Target, a PIN-domain nucleic acid-binding protein from Actinomycetes (possibly one domain of it): MLDAEWISKHRSPDFDYLQAFAHYESRLVADRKNRGECGVLAMGQIYRCEVVLDDATPRAIAKEQGIRVTATVPLLCEAIRAKQLTSVMVESLVDNLLEGKYYLPFGRGGFRRHVLEHGLLDWEDLHD

Starting minibinder, 86 residues: EEEEERSVVFSGKRGDNPLAGSFRGANEEEAIESLKSLGEEFEKEAEKLKNPEEKRELFFKLFKEERKKNPEFLFFFLFFFLFFLN

Backbone model:
Amino acid sequence: MLDAEWISKHRSPDFDYLQAFAHYESRLVADRKNRGECGVLAMGQIYRCEVVLDDATPRAIAKEQGIRVTATVPLLCEAIRAKQLTSVMVESLVDNLLEGKYYLPFGRGGFRRHVLEHGLLDWEDLHD
Amino acid sequence: EEEEERSVVFSGKRGDNPLAGSFRGANEEEAIESLKSLGEEFEKEAEKLKNPEEKRELFFKLFKEERKKNPEFLFFFLFFFLFFLN
């Protein structure tokens, strides 16, 4: 259902969350990291959410902390396996994201090769 | 020439699985409002459709239209997509 409660901007006054945020900020600032990743890691630690992270460093930190982690491309692959979207639709969507300056670990037209090379999908998944 | 990207941390669900994510380069209020507005438009039009394929095509059409207005739509795309089509 699409009322306001299915997505919300998170700003938490919880002391434990703010402490976790500061901890991750100290670990990531040296690499000029997006502070959003610090907030996402803190959410995973304190509220036990699965976190969506694409960069290797924050992903490694999440795994170190026992935080469940996924990423943009794996989520799209889940949608393909569940028959919620076709591979052709997803290819178009990721190419649009790349056109809009979103960084992915492949260039335009590279989705199929990337997911096959990394074992995220097989040929049968892409035959939709 | 240091540029700090704006980020919004938000939470949502995929089924019963709570998720947290962030996106950057967008005004926080505009991003959330755009997501809510797009979701409302999709629900309204999707009620007229009878099968999942037509709903997927409608979503894709609306995504392309909204991307032109707000190119920083990654997490909207992920959450809207996972929550709405599940």
């Amino acid at each position: 259902m699409l009322d306001a409660e299915w997505i919300s901007k998170h700003r938490s006054p919880d002391f434990d969350y703010l402490q976790a945020f500061a901890h991750y900020e100290s670990r990531l600032v040296a690499d000029r990291k997006n502070r959003g990743e610090c907030g996402v890691l803190a959410m995973g630690q304190i509220y036990r959410c699965e976190v969506v992270l694409d960069d290797a460093t924050p992903r490694a930190i999440a795994k170190e902390q026992g935080i469940r982690v996924t990423a943009t491309v794996p989520l799209l692959c889940e949608a393909i396996r569940a028959k919620q979207l076709t591979s052709v639709m997803v290819e178009s969507l990721v190419d649009n994201l790349l056109e809009g300056k979103y960084y992915l670990p492949f260039g335009r037209g590279g989705f199929r090769r990337h997911v096959l090379e990394h074992g995220l999908l097989d040929w049968e998944d892409l035959h939709d | 020439e240091e540029e700090e990207e704006r980020s919004v941390v938000f939470s949502g669900k995929r089924g019963d699985n709570p998720l947290a994510g962030s996106f950057r380069g967008a005004n926080e209020e505009e991003a959330i409002e755009s997501l809510k507005s797009l979701g409302e438009e999709f629900e309204k039009e999707a009620e007229k459709l009878k099968n999942p394929e037509e709903k997927r095509e409608l979503f894709f059409k609306l995504f392309k239209e909204e991307r032109k207005k707000n190119p920083e739509f990654l997490f909207f795309f992920l959450f809207f997509f996972l929550f709405f089509l599940n």

The site included the target's N-terminal stretch around Trp6 and Ile7, a strand at Glu50–Val52, and a largely hydrophobic helical surface including Leu75, Leu76, Met89, Leu93 and Leu97. The starting binder, the first baseline, met it with two strands and three helices. All structures and binding outcomes here came from computational prediction, not experiment.

## Mutant 1

With Ser7→Glu/Lys36→Phe/Phe63→Leu, the binder was predicted to hold the target less firmly. In the baseline, Ser7 hydrogen-bonded to target Asn34, Lys36 lay against target Ala4, and Phe63 against target Leu93. The mutant could not be placed reliably, so its contacts were unknown.

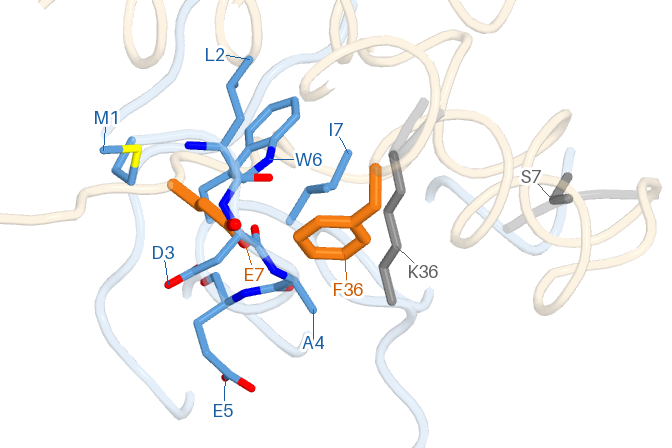
Ser7→Glu and Lys36→Phe overlaid on the baseline pose near target Met1–Ile7, with old side chains gray, new ones orange and target residues blue. These views use one predicted model apiece and draw its polar contacts as dashes; some don't hold up in repeat predictions, and the text doesn't count them.

## Mutant 2

With Leu35→Ser/Leu74→Ala in place, the binder underperformed the baseline in the model. Leu35 had grazed target Trp6 and Ile7, and Leu74 had rested on target Leu97. No dependable pose emerged, but both substitutions removed hydrophobic bulk, a plausible cost.

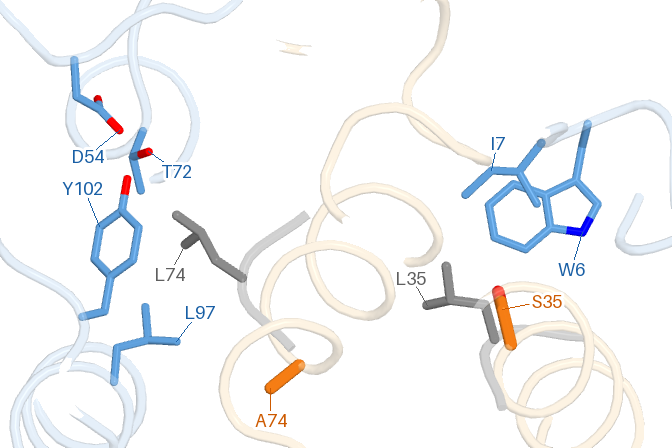
Leu35→Ser and Leu74→Ala overlaid on the baseline pose, with target Trp6, Ile7 and Leu97.

## Mutant 3

The change Pro18→Lys/Gly21→Phe tightened the predicted hold, and became the baseline. In the second strand, Lys18 kept proline's contact with target Cys49 and backbone bond to target Glu50. Phe21 covered target Val52, which glycine had hardly reached. Added hydrophobic contact may have helped, as may replacing two poor strand formers.

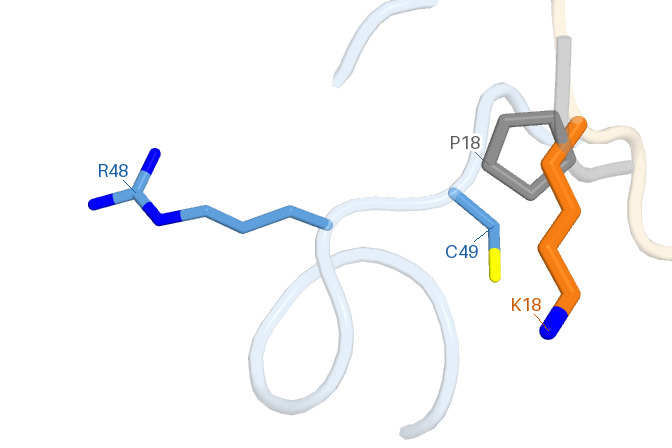
Pro18→Lys beside target Arg48 and Cys49.

## Mutant 4

The sequence containing Phe75→His was predicted to bind more tightly and was carried forward. In the third helix, phenylalanine had only leaned on target Tyr102; histidine touched and hydrogen-bonded to both target Thr72 and Tyr102. A polar ring probably suited these hydroxyl-bearing neighbors.

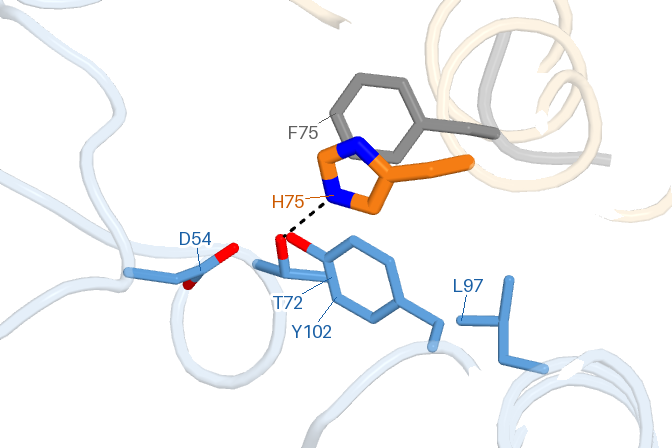
Phe75→His among target Asp54, Thr72, Leu97 and Tyr102.

## Mutant 5

Modelling Gly12→Leu/Glu53→Lys/Leu85→Met suggested better binding, and all three were kept. Leu12, in the first strand, settled against target Trp6 and Ile7, which glycine had only brushed. Position 53 had no stable target contact either way, and Met85 gave up leucine's contacts with target Gln84 and Leu85. Leu12 was the likeliest contributor, though it was not tested alone.

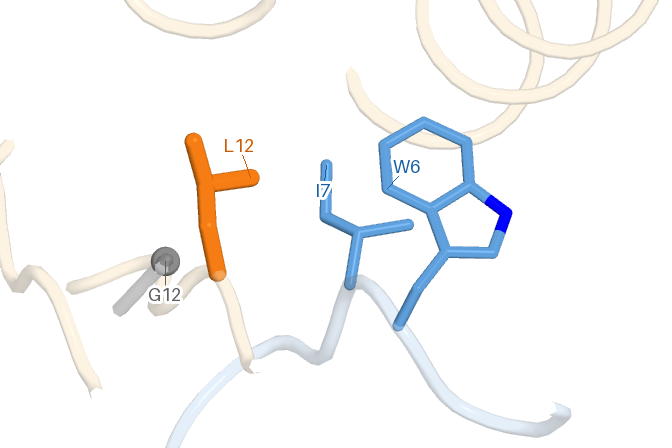
Gly12→Leu beside target Trp6 and Ile7.

## Mutant 6

The Glu5→Asn variant was likely on par with the baseline in predicted binding, and was not kept. Neither side chain at this loop position made lasting contact with the target.

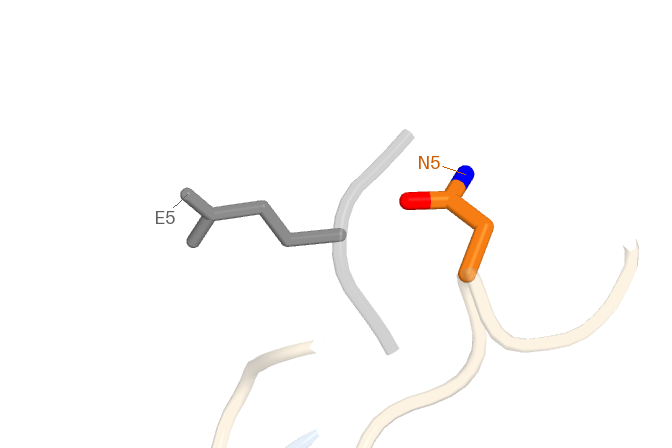
Glu5→Asn with the old binder overlaid on the new pose, and no target residue near enough to draw.

## Mutant 7

With Ser22→Tyr/Glu28→Tyr/Lys36→Leu, the modelled binder held the target far less firmly. Tyr22 extended serine's contact with target Gly36 to Glu37 and Val40. In the first helix, Tyr28 traded a salt bridge with target Lys9 for a hydrogen bond, and Leu36 kept target Trp6 but lost Ile7. Binder Ile32 also left target Ile7 and Ser8, suggesting a loosened grip on the N-terminal stretch.

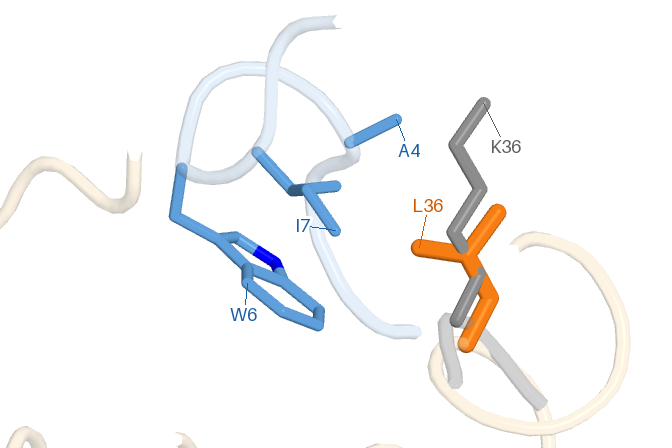
Lys36→Leu near target Ala4, Trp6 and Ile7.

## Mutant 8

With Leu19→Ala/Pro71→Asp in place, the binder fell far below the baseline in predicted binding. Leu19 had covered target Glu50 and Val52, whereas alanine scarcely reached Glu50. Asp71 touched target Gly100 as proline had. Lost cover over the paired strands may have mattered, but so may losing a rigid proline in the third helix.

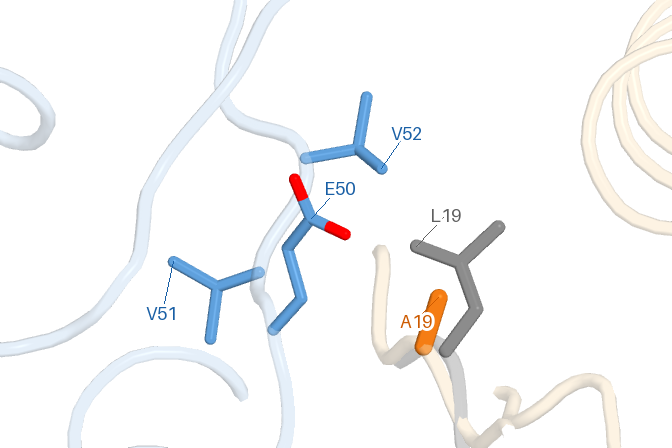
Leu19→Ala beside target Glu50, Val51 and Val52.

## Mutant 9

The change Ser11→Gly/Phe60→Leu loosened the predicted hold. Gly11 kept the backbone bond to target Ser8 but lost serine's additional hydrogen bond. In the second helix, Phe60 had spanned target Met89, Ser92 and Leu93; the smaller leucine reached only Leu93. Either loss could have been responsible.

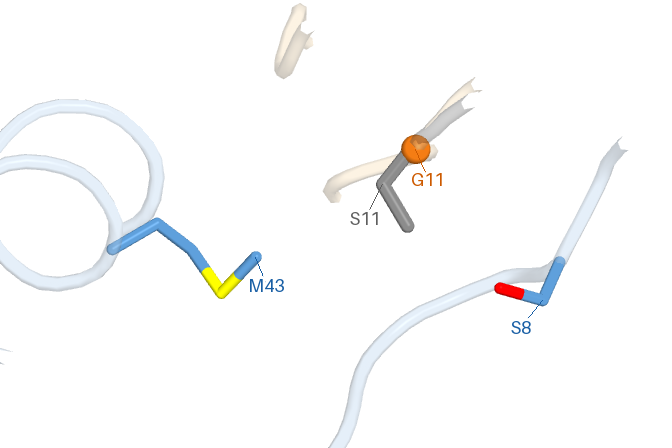
Ser11→Gly with target Ser8 and Met43.

## Mutant 10

The sequence containing Lys13→Phe/Lys36→Phe was expected to bind far more loosely. Lys13 had paired its backbone with target Trp6, and Lys36 had lain against target Trp6 and Ile7. The mutant's pose was too uncertain to show what the rings did instead.

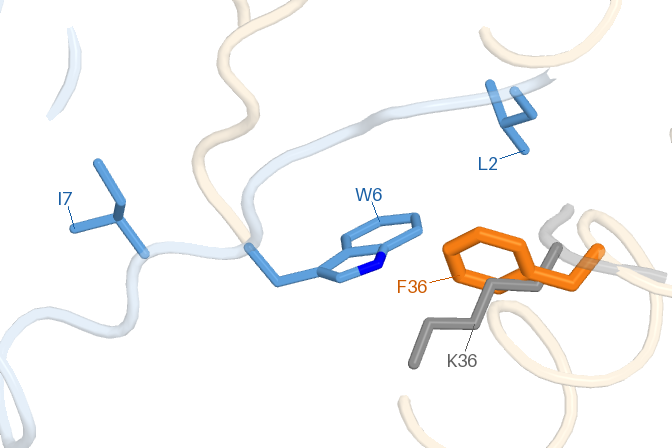
Lys36→Phe near target Leu2, Trp6 and Ile7.

## Mutant 11

Modelling Lys36→Trp suggested much poorer binding. Tryptophan retained target Ile7 but lost Trp6, and binder Glu43 lost its hydrogen bond to the backbone of target Leu2. This single substitution implied that lysine's slim, flexible chain fitted here better than a bulky ring; its charge may also have suited the nearby target Asp3 and Glu5.

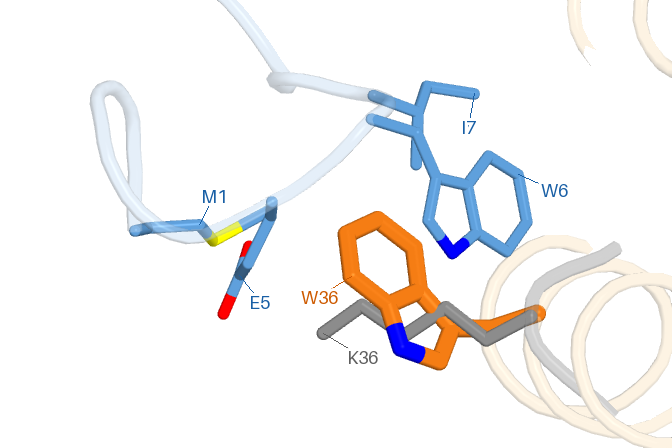
Lys36→Trp near target Met1, Glu5, Trp6 and Ile7.

## Mutant 12

The His75→Phe variant was likely much looser than the baseline, according to the model. Both rings rested on target Tyr102, and histidine's earlier hydrogen bonds were not evident in this baseline. Binder Ile32 and Leu74 lost target Ile7 and Asn96, respectively. The result agreed with mutant 4, though the local contacts did not explain its size.

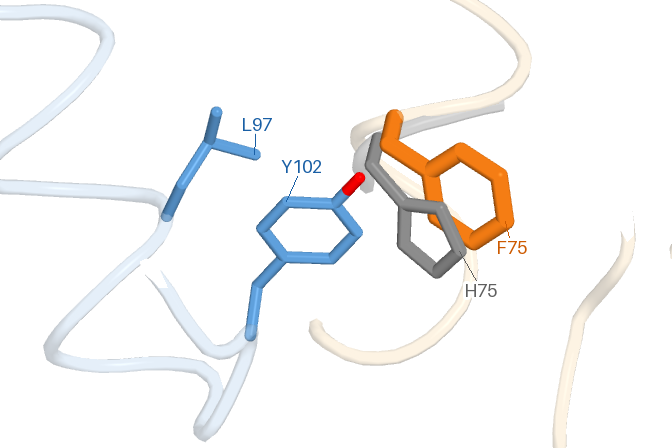
His75→Phe beside target Leu97 and Tyr102.

## Mutant 13

With Ala20→Ile/Leu78→Ile, the binder was predicted to hold the target far less firmly. Ile20 added target Val40, Cys49 and Val51 to alanine's contact with Met43, but binder Lys18 lost its backbone bond to target Glu50. Ile78 shifted from target Leu76 to Leu93 and Leu97. The branched side chains may have forced the partners out of alignment despite touching more residues.

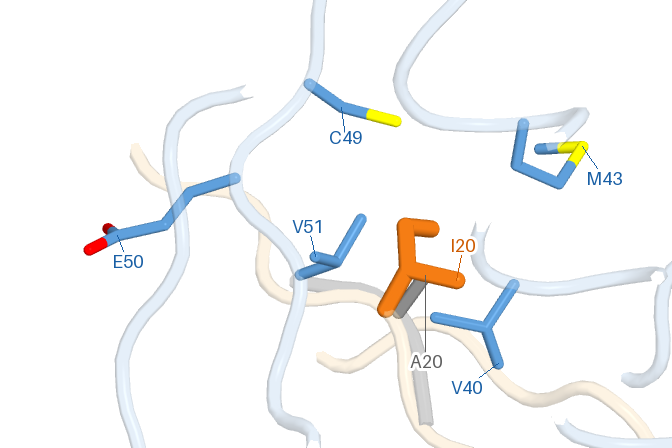
Ala20→Ile among target Val40, Met43 and Cys49–Val51.

## Mutant 14

With Ile32→Ala/Glu47→Asp in place, the binder greatly underperformed the baseline in the model. Ile32 had lain across target Ile7, Ser8 and Lys9, and alanine held none of them. Asp47 lost only a glancing contact with target Met1, so shortening Ile32 was the more probable cause.

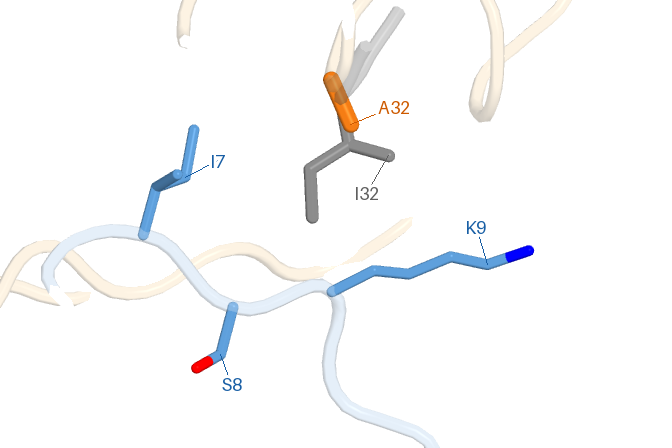
Ile32→Ala beside target Ile7, Ser8 and Lys9.

## Mutant 15

The change Arg24→Gln/Leu35→Trp loosened the predicted hold. Arg24 had touched target Lys33 and hydrogen-bonded to its backbone; the shorter glutamine did neither. Trp35 met target Ile7 just as leucine had, so its extra bulk brought no new partner to offset that loss.

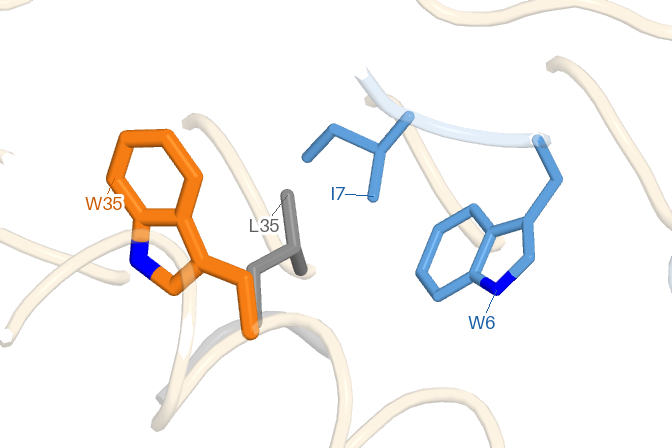
Leu35→Trp beside target Trp6 and Ile7.

## Mutant 16

The sequence containing Glu4→Asn/Gly39→Ala was predicted to bind more tightly and became the baseline. Asn4 gave up what was by then a faint contact with target Arg35. Ala39 sat against target Trp6, which glycine had only skimmed. Its methyl group may have filled a gap and steadied the first helix, although the two substitutions were not separated.

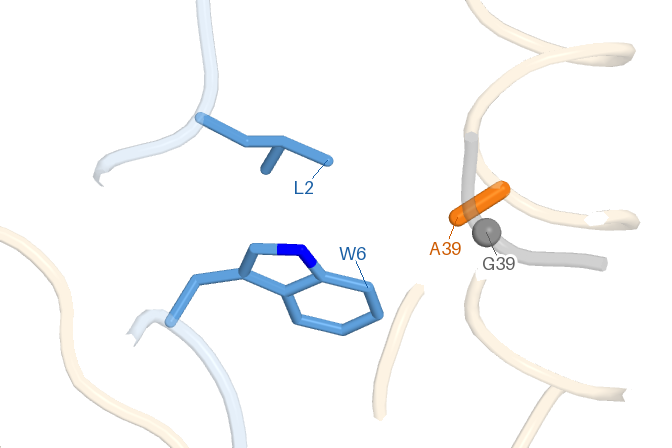
Gly39→Ala near target Leu2 and Trp6.

## Mutant 17

Modelling His75→Phe/Met85→Leu suggested poorer binding. Position 75 stayed on target Tyr102, while Leu85 lost methionine's marginal contact with target Gln84. Binder Phe79 also left target Leu75. These small shifts explained little, but the outcome again fitted a preference for histidine.

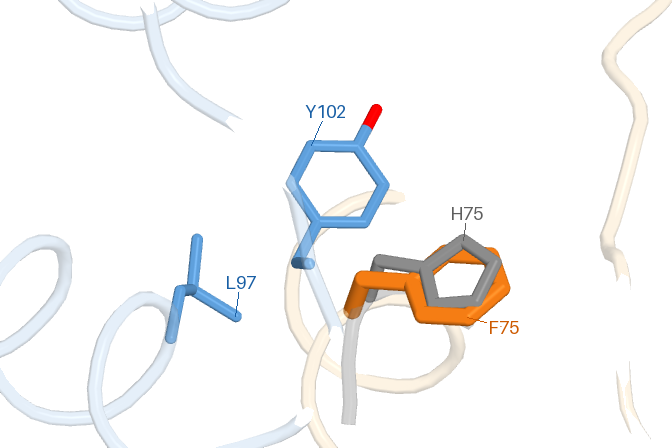
His75→Phe next to target Leu97 and Tyr102.

## Mutant 18

The Glu5→Asn/Lys36→Glu/Leu74→Ala variant was likely far looser than the baseline in predicted binding. Position 5 remained free of steady contact. Glu36 moved from target Trp6 and Ile7 to Met1 and Leu2, where binder Glu43 lost its hold. Ala74 lost leucine's contacts with target Asn96 and Leu97. Since Glu5→Asn alone had been neutral, the charge reversal or the truncation was probably responsible.

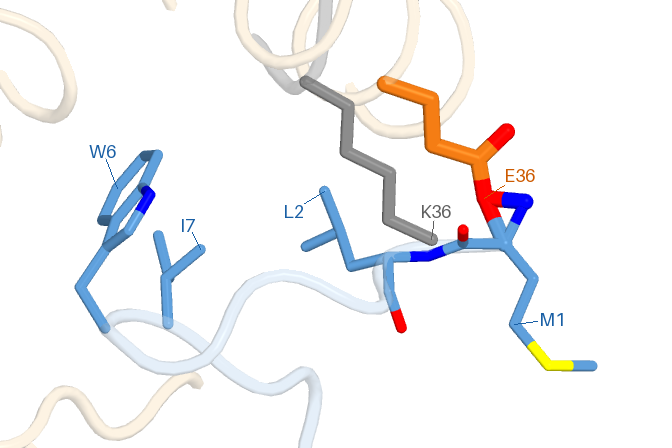
Lys36→Glu with target Met1, Leu2, Trp6 and Ile7.

## Overall best design

Mutant 16 was best, with a confidently modelled interface and far better predicted binding than the start. It carried Glu4→Asn/Gly12→Leu/Pro18→Lys/Gly21→Phe/Gly39→Ala/Glu53→Lys/Phe75→His/Leu85→Met.

Final sequence: EEENERSVVFSLKRGDNKLAFSFRGANEEEAIESLKSLAEEFEKEAEKLKNPKEKRELFFKLFKEERKKNPEFLHFFLFFFLFFMN

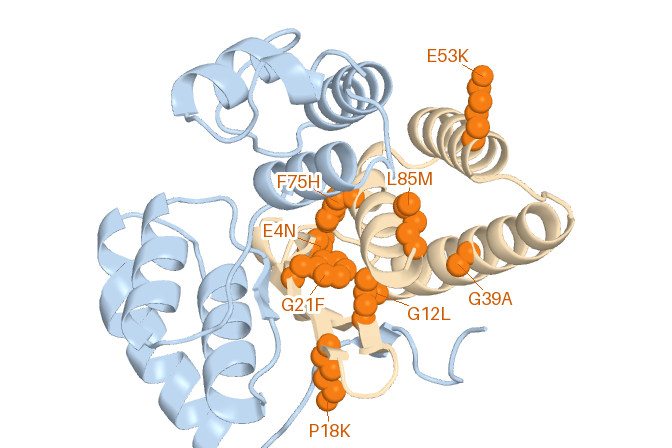
The final complex, with the target pale blue, the binder pale orange and side chains that differ from the start as orange spheres.

## What the target wants

The predictions favored backbone pairing along two target strands: binder Val9, Ser11 and Lys13 with target His10, Ser8 and Trp6, and binder Lys18 and Ala20 with target Glu50 and Val52. The second pairing fared best with a small residue at binder position 20, flanked by hydrophobic Leu19 and Phe21.

Around target Trp6 and Ile7, they favored aliphatic side chains at binder positions 12, 32, 35 and 39, with lysine at 36 and an acidic residue at 28 facing target Lys9. The target's helical surface was covered by large hydrophobic residues, including binder Phe60, Phe63, Leu74 and Leu78, while histidine was preferred to phenylalanine at position 75, beside target Tyr102.

The predictions argued against replacing binder Lys36, shortening hydrophobic contact residues, dropping the hydrogen bonds of binder Ser11 and Arg24, or adding bulk at position 20. Only the preferences for His75 over phenylalanine and Lys36 over tryptophan were isolated by single substitutions; the rest were inferred from combined mutants and modelled contacts.